Side-chain replacements in a minibinder directed at ribosomal protein S24e

The target was S24e from Halobacteria, a protein of the 30S ribosomal subunit. Its site comprised an arginine-rich region of helix and loop, together with a long loop in which hydrophobic and charged residues were interspersed. All structures and binding outcomes described here were predicted by computation, and none was measured.

Target sequence: MTSDIKTDLTELTKNQKGVLKVLADADGETLTGPEVRERLREDYGIDLTMRGMNGVIRRNSNYPRHMVEIKLFEPREDNVDFRHAKHRLKPEYIDTVREQLQ

Starting minibinder, 83 residues: SFLEDLLAEARRRAAGLEDEDFPNGLPELDIEELQHHDRETKKLVRRALRRGDRRRARRIRRRAQRAMRRYVDQVLEEAAAAQ

Folding the sequences together gives this model.
């Protein structure tokens, strides 16, 4: 056993748990913040506020950043449109999230 | 700077909205993503200027600023429609 880091997801807030459940349901697929909010509402009855999503993933929260990938859009000379970052649960943590958060 | 002015304007526009999602600030904007976009497009502008292509530099800058403004306008329109 090479890991000393506890992965106890039960201590997360309701909204943080919901975000992880949505990402686990996506089974490794990437989702934008708005897409996560939509699925939270549809699948779990959680109406995350416009600021609430940012609060879930703040640096000084208990959100397990090591389990999630965030991919920022990189503008190019031929495409400088704004696009949302994409989030996904790393595949190796999907079963952990499903087991701990049902 | 352009982004600071854009966000200050967005905050003023949001102050007239009746929305519990804005208890202490801006509408739902991806601030980190906007800051990233602003930084990266500034790099593209500087590269064009180093090549001596001032017309391209101005075009990149104006297009990037328009894209950021369009995003903010869309978020505010959606917030207003939710009332």

Each variant was made from the running best, initially the starting design, and compared with it.

His36Met in helix 2, combined with Ala64Trp in helix 3, gave a large predicted loss of affinity. No reliable complex emerged. His36 had hydrogen-bonded to the target's Glu74 and Phe73 backbone, and Ala64 had rested against target Val80. Methionine cannot reproduce those bonds and tryptophan may have crowded the loop, so either could have been responsible.

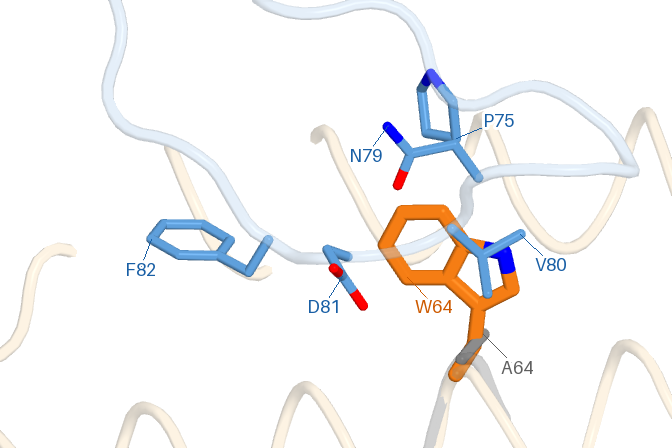
Ala64Trp is overlaid on the earlier pose near target Pro75, Val80 and Phe82, with the old side chain gray, the new one orange and target residues blue. These views use one predicted model apiece and draw its polar contacts as dashes; the text follows the consensus of the predictions, so the two can differ.

Leu29Gln, Leu44Tyr and Arg51Tyr, all in helix 2, were expected to reduce affinity sharply, and the binder could not be placed with confidence. Leu29 had only grazed target Asn54, but Leu44 had covered target Pro75, Arg76 and Glu77, and binder Arg51 had formed a salt bridge with that glutamate. Tyrosine lacks the charge for such a pairing.

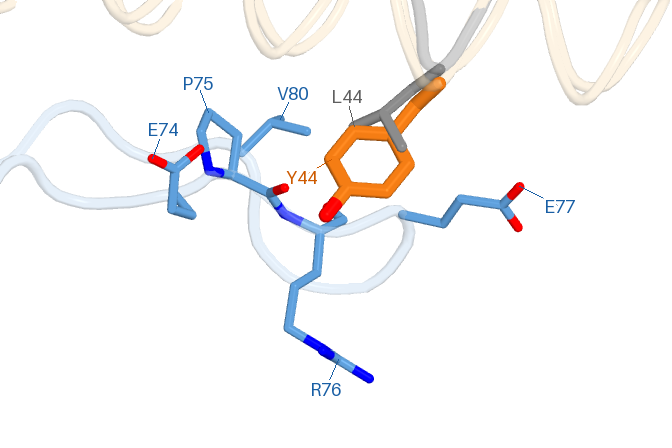
Leu44Tyr is overlaid on the earlier pose beside target Pro75, Arg76 and Glu77.

Leu26Phe, Asp30His and Ala67Lys produced a large predicted loss, with no dependable binding mode. The binder's loop residue Leu26 had lacked a stable contact, and Asp30 had brushed target Asn54 and His84. Ala67 had lain against target Asp81, where lysine offered a complementary charge but perhaps too much bulk.

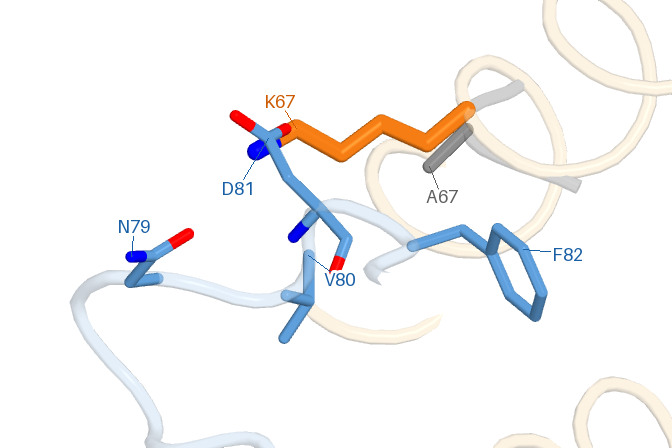
Ala67Lys is superimposed on the earlier pose near target Val80, Asp81 and Phe82.

With Leu26Phe and Ala67Val, the predicted loss was large and the pose uncertain. Branched valine suits a helix less well than alanine and needs more room beside target Asp81, although the loop replacement could also have contributed.

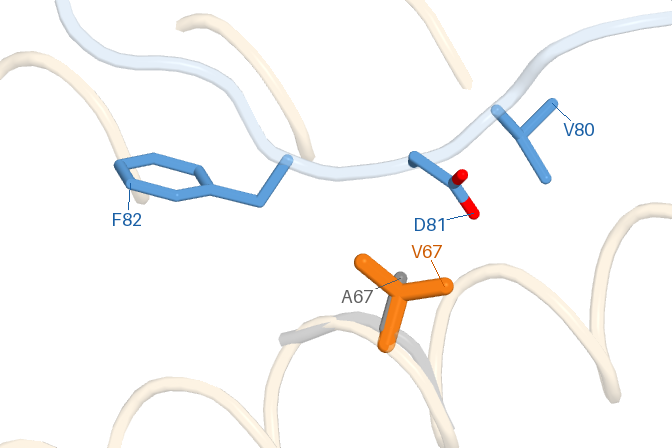
Ala67Val is laid onto the earlier pose beside target Val80, Asp81 and Phe82.

Asp30His, Arg63Tyr and Ala67Ile were expected to reduce affinity greatly, again without a credible complex. Binder Asp30 and Arg63 had made only marginal contacts, the latter with target Val80. The recurring losses with larger residues at binder position 67 suggested a tight space, though that replacement never occurred alone.

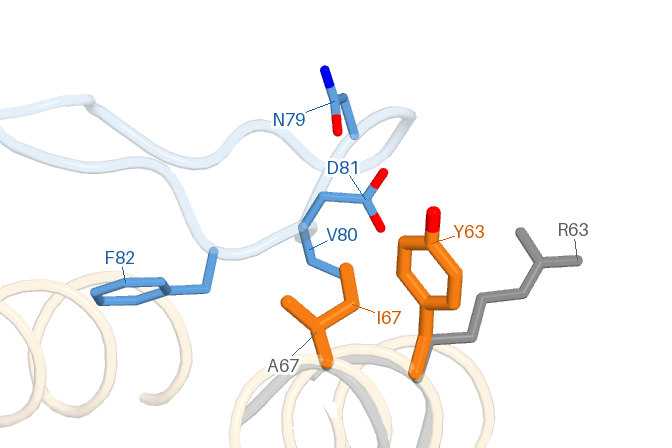
Ala67Ile and Arg63Tyr are overlaid on the earlier pose near target Val80, Asp81 and Phe82.

Pro23Asp and Arg70Lys brought a large predicted loss and left the binding mode unresolved. Pro23 had leaned on target Arg51, while Arg70 had scarcely reached target Asp81. These contacts did not explain the result, since aspartate could pair with arginine, but proline's rigidity may have helped shape the binder's loop.

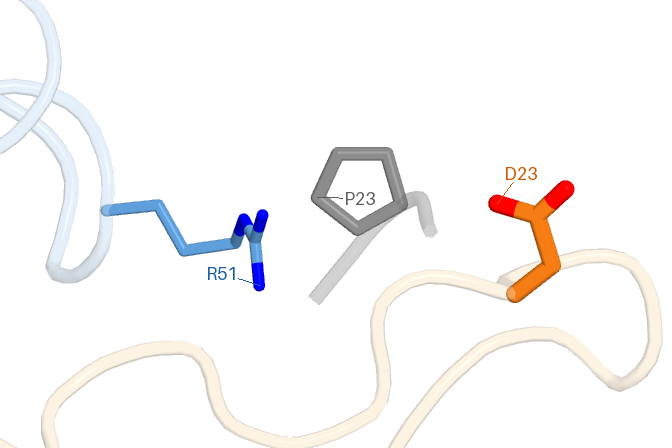
Pro23Asp is superimposed on the earlier pose next to target Arg51.

Ala14Gly in helix 1, with Glu33Ile and Glu40Phe in helix 2, gave a large predicted gain. Glu33 had hydrogen-bonded to the target's His84 and Ala85 backbone; isoleucine gave up those bonds but presented a nonpolar surface to target Phe82 and Ala85. Glu40 had sat close to the like charge of target Glu74, whereas phenylalanine lay against that residue and Pro75. Gly14 made a faint new contact with target Arg51. Better hydrophobic matching and relief of repulsion were both plausible causes, but could not be separated.

The pose also shifted, bringing binder Phe22 onto target Gly55, and binder Gly25 and Pro27 to target Arg51. The binder's Glu28, Leu34 and His36 lost their respective links to target Arg37, Phe82 and Glu74. This variant became the running best, and all three replacements were carried forward.

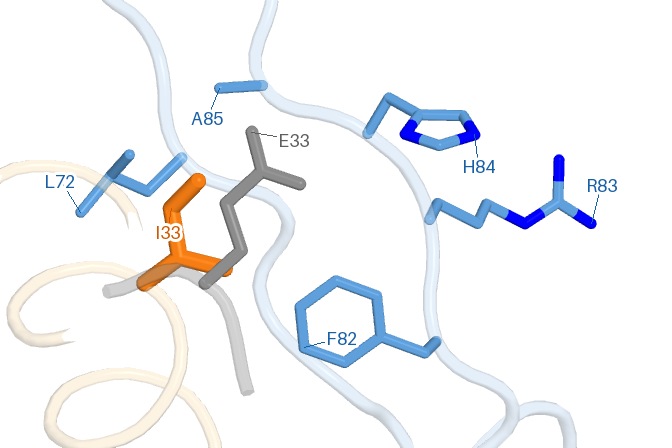
Glu33Ile is shown among target Leu72, Phe82, His84 and Ala85.

Asp21Trp and Ile60Phe left predicted affinity about the same. Tryptophan forfeited the binder loop's salt bridge to target Arg58, while phenylalanine in helix 3 settled on target Glu77 and Val80, which isoleucine had only skimmed. Binder Asp19 also gained a salt bridge to target Arg51, so the changes may have cancelled. Neither replacement was retained.

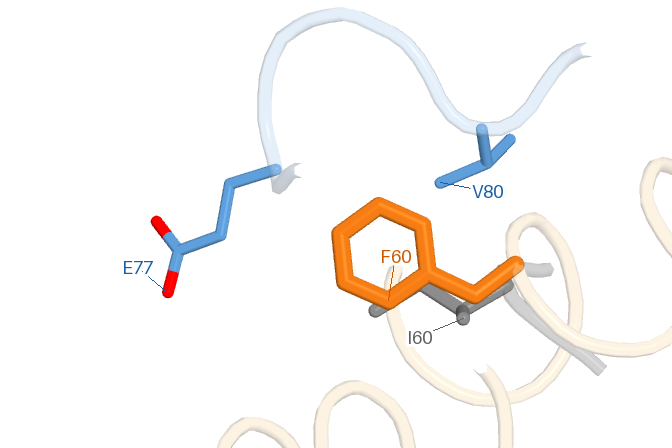
Ile60Phe is shown beside target Glu77 and Val80.

Glu28Leu and Ile60Tyr were expected to reduce affinity. In the shifted pose, Glu28 had held target Arg59 through a salt bridge and a hydrogen bond to its backbone. Leucine made no lasting contact, and binder Glu32 lost its bridge to the same arginine. Because Tyr60 sat much as the tolerated phenylalanine had, removal of the acid was the likelier cause.

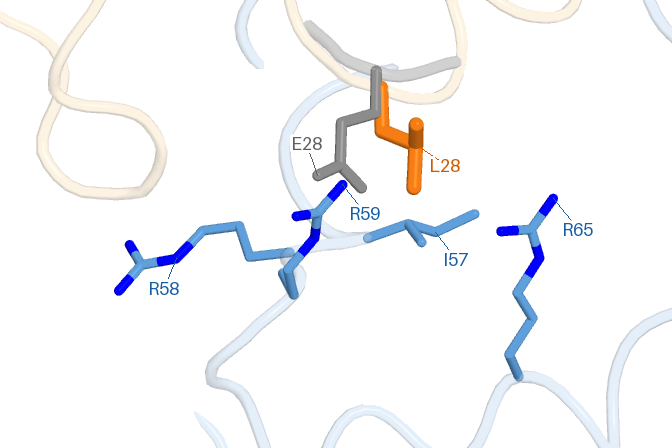
Glu28Leu is shown with target Arg58, Arg59 and Arg65.

For Leu17Phe, Glu32Leu and Ile60Lys, the result was a large predicted loss. Phe17 lost leucine's contact with target Arg51, and Leu32 exchanged salt bridges to target Arg59 and Arg65 for a glancing contact with Leu72. Binder Glu28 also loosened its hold on target Arg59. A new salt bridge from Lys60 to target Glu77 apparently could not compensate.

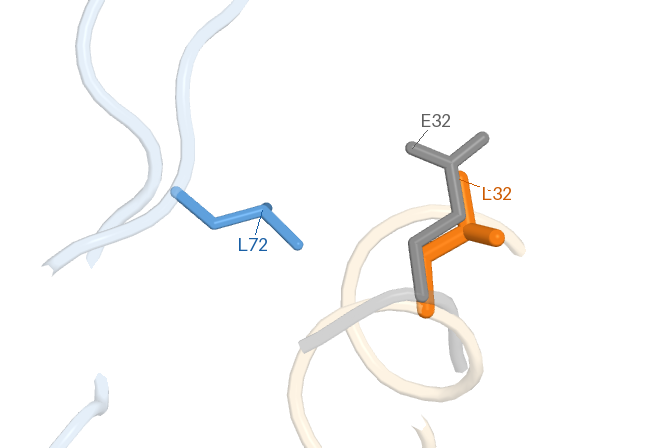
Glu32Leu is shown near target Leu72, with the old binder laid onto the new pose.

Gly25Ala and Glu28Trp led to a predicted loss. Ala25 preserved the binder's backbone hydrogen bond to target Arg51. Trp28 lay along target Arg58 and Arg59 without glutamate's salt bridge or hydrogen bond, suggesting that bulk was a poor substitute for polar pairing there.

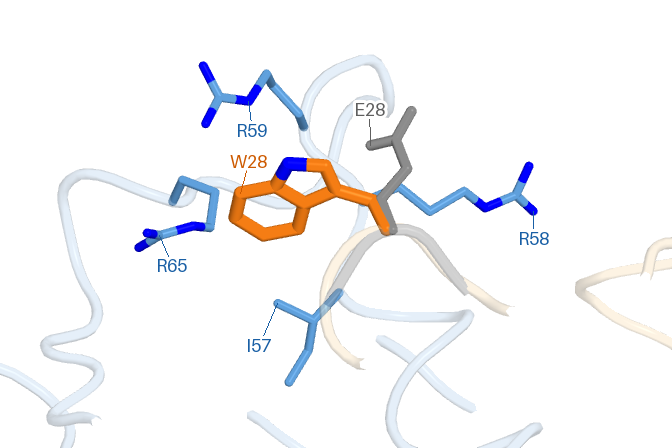
Glu28Trp is shown beside target Ile57, Arg58 and Arg59.

Phe22Trp, Leu29Gln and Asp30Leu were expected to reduce affinity substantially. Trp22 added a backbone hydrogen bond to target Arg51 but left Gly55, and Gln29 reached target Ile57 as well as Asn54. Leu30 still touched target Asn54 but lacked aspartate's hydrogen bond to it. That missing bond may have mattered, as may the separation of binder Ile33 from target Ala85.

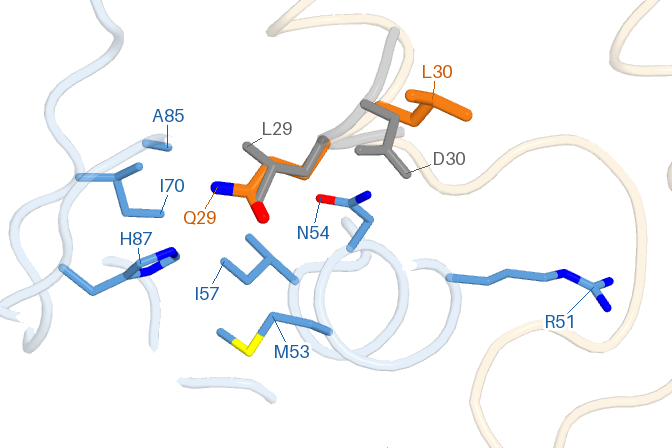
Leu29Gln and Asp30Leu are shown with target Asn54, Ile57 and Ala85.

Phe22Asn, Pro27Ser and His36Asn made no appreciable difference to predicted affinity and were not kept. Both loop replacements withdrew from target Gly55, but Asn22 hydrogen-bonded to the backbone of target Arg51, and Ser27 stayed on target Asn54. Asn36 reproduced histidine's contacts with the target's Leu72 and Phe73 backbone, implying that a compact hydrogen-bonding side chain could suffice.

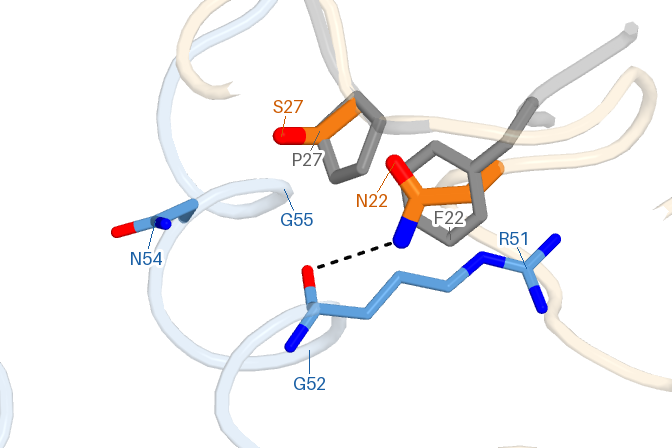
Phe22Asn and Pro27Ser are shown near target Arg51, Asn54 and Gly55.

Phe22Ile, Leu44Gln and Glu78Met resulted in a predicted loss. Ile22 kept phenylalanine's contacts, but polar Gln44 abandoned the target's Pro75, Arg76 and Glu77. In helix 3, Glu78 had formed a salt bridge with target Arg37 and a hydrogen bond to the Met50 backbone, and methionine made neither. Positions 44 and 78 were therefore the more probable sources of the loss.

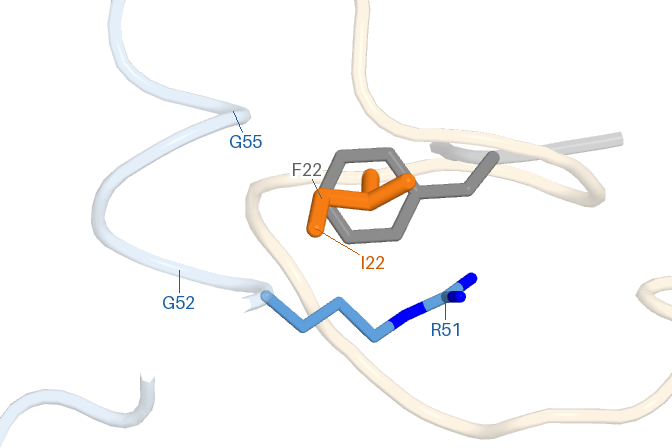
Phe22Ile is shown beside target Arg51, Gly52 and Gly55.

After Asp19Asn, Asp21Asn and Ala82Gly, predicted affinity was essentially unchanged, and the running best stood. None of the new residues engaged the target steadily. Binder Asp19 and Ala82 had been peripheral already, and the salt bridge from Asp21 to target Arg58 again appeared dispensable.

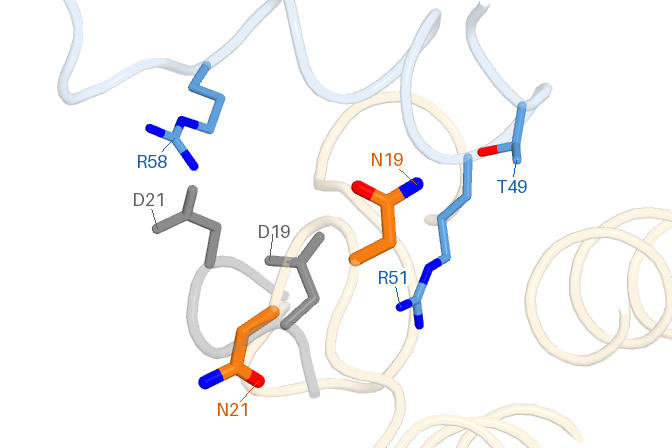
Asp21Asn and Asp19Asn are shown with target Thr49, Arg51 and Arg58.

Glu28Asp and Arg63Met were predicted to be roughly neutral and were not adopted. The shorter acid lacked the salt bridge to target Arg59 but kept the hydrogen bond to its backbone, hinting that this bond, absent with leucine and tryptophan, mattered more. Met63 drew away from target Val80, perhaps offset by new contacts from binder Ala64 to that valine and from binder Leu34 and Met68 to target Phe82.

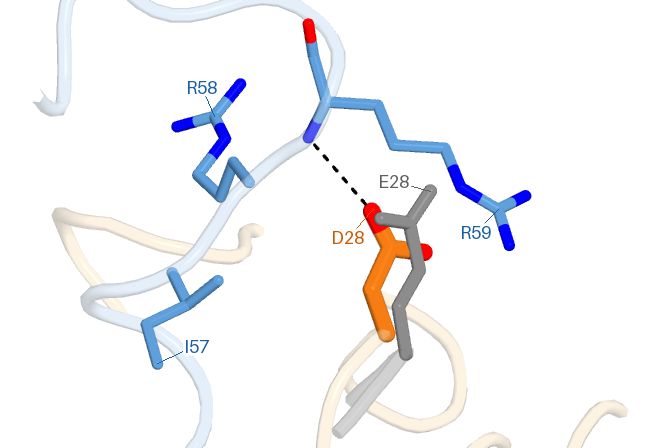
Glu28Asp is shown next to target Ile57, Arg58 and Arg59.

Arg51His and Glu78His were expected to reduce affinity severely. Neither histidine maintained a target contact, so the respective salt bridges to target Glu77 and Arg37 disappeared, as did the hydrogen bond to the target's Met50 backbone. A largely uncharged side chain probably could replace neither partner.

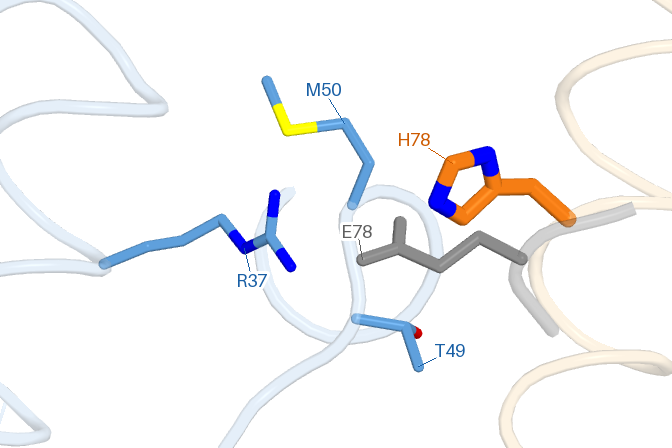
Glu78His is shown with target Arg37, Thr49 and Met50.

Phe40Ala and Ala67Ser were expected to enhance affinity, and this variant became the running best. Serine kept alanine's contacts with target Asp81 and Phe82 and added a hydrogen bond to the Phe82 backbone. Ala40 remained on target Pro75 but vacated Glu74, to which binder His36 regained its hydrogen bond. Binder Leu34 and Ala64 also closed onto target Phe82 and Val80, respectively. Neither replacement could be credited alone, but the aromatic ring at position 40 appeared unnecessary.

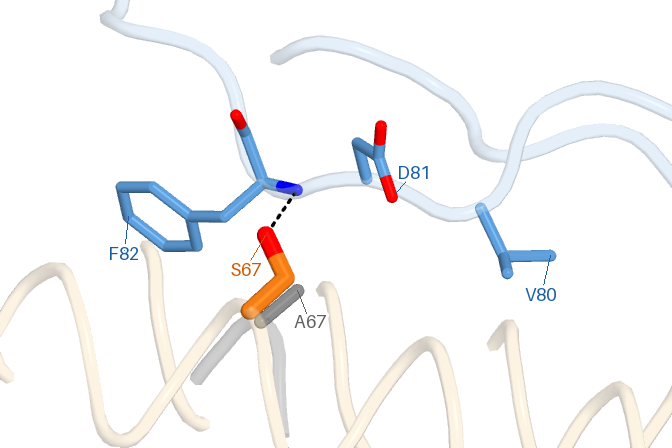
Ala67Ser is shown beside target Val80, Asp81 and Phe82.

That variant was the best overall. It carried Ala14Gly, Glu33Ile, Glu40Ala and Ala67Ser, and had a confidently modelled interface and a large predicted gain over the starting design.

Final sequence: SFLEDLLAEARRRGAGLEDEDFPNGLPELDIEILQHHDRATKKLVRRALRRGDRRRARRIRRRAQRSMRRYVDQVLEEAAAAQ

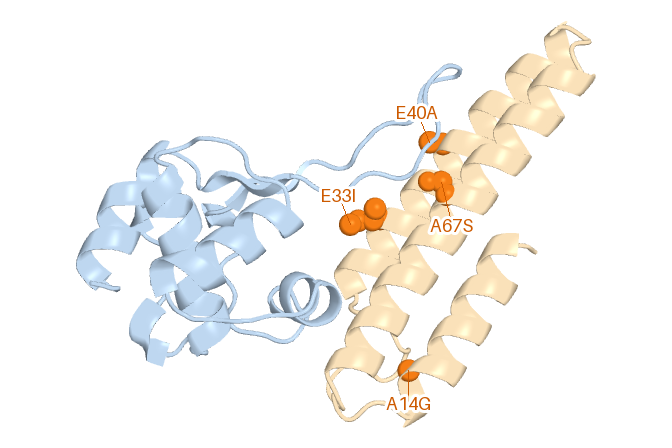
The final complex is shown with the target pale blue, the binder pale orange and side chains differing from the start as orange spheres.

Although replacements were always tested in groups, the predictions favored a consistent pattern. Against the target's long loop, they favored nonpolar binder residues: Ile33 and Leu34 on Phe82, Ala40 and Leu44 on Pro75, and Ala64 on Val80. Around these, binder His36, His37 and the small Ser67 hydrogen-bonded to the loop's backbone. Binder Asp30 and Tyr71 hydrogen-bonded to target Asn54, the binder's own loop engaged target Arg51, and binder Arg51 and Glu78 supplied charges complementary to target Glu77 and Arg37. Acids at binder positions 28 and 32 were also preferred to hydrophobic residues, although neither featured among the final contacts. The predictions argued against bulky or branched residues at binder positions 64 and 67, against giving up Leu44 or the polar pairings at positions 30, 51 and 78, and probably against an acid at position 40, facing target Glu74.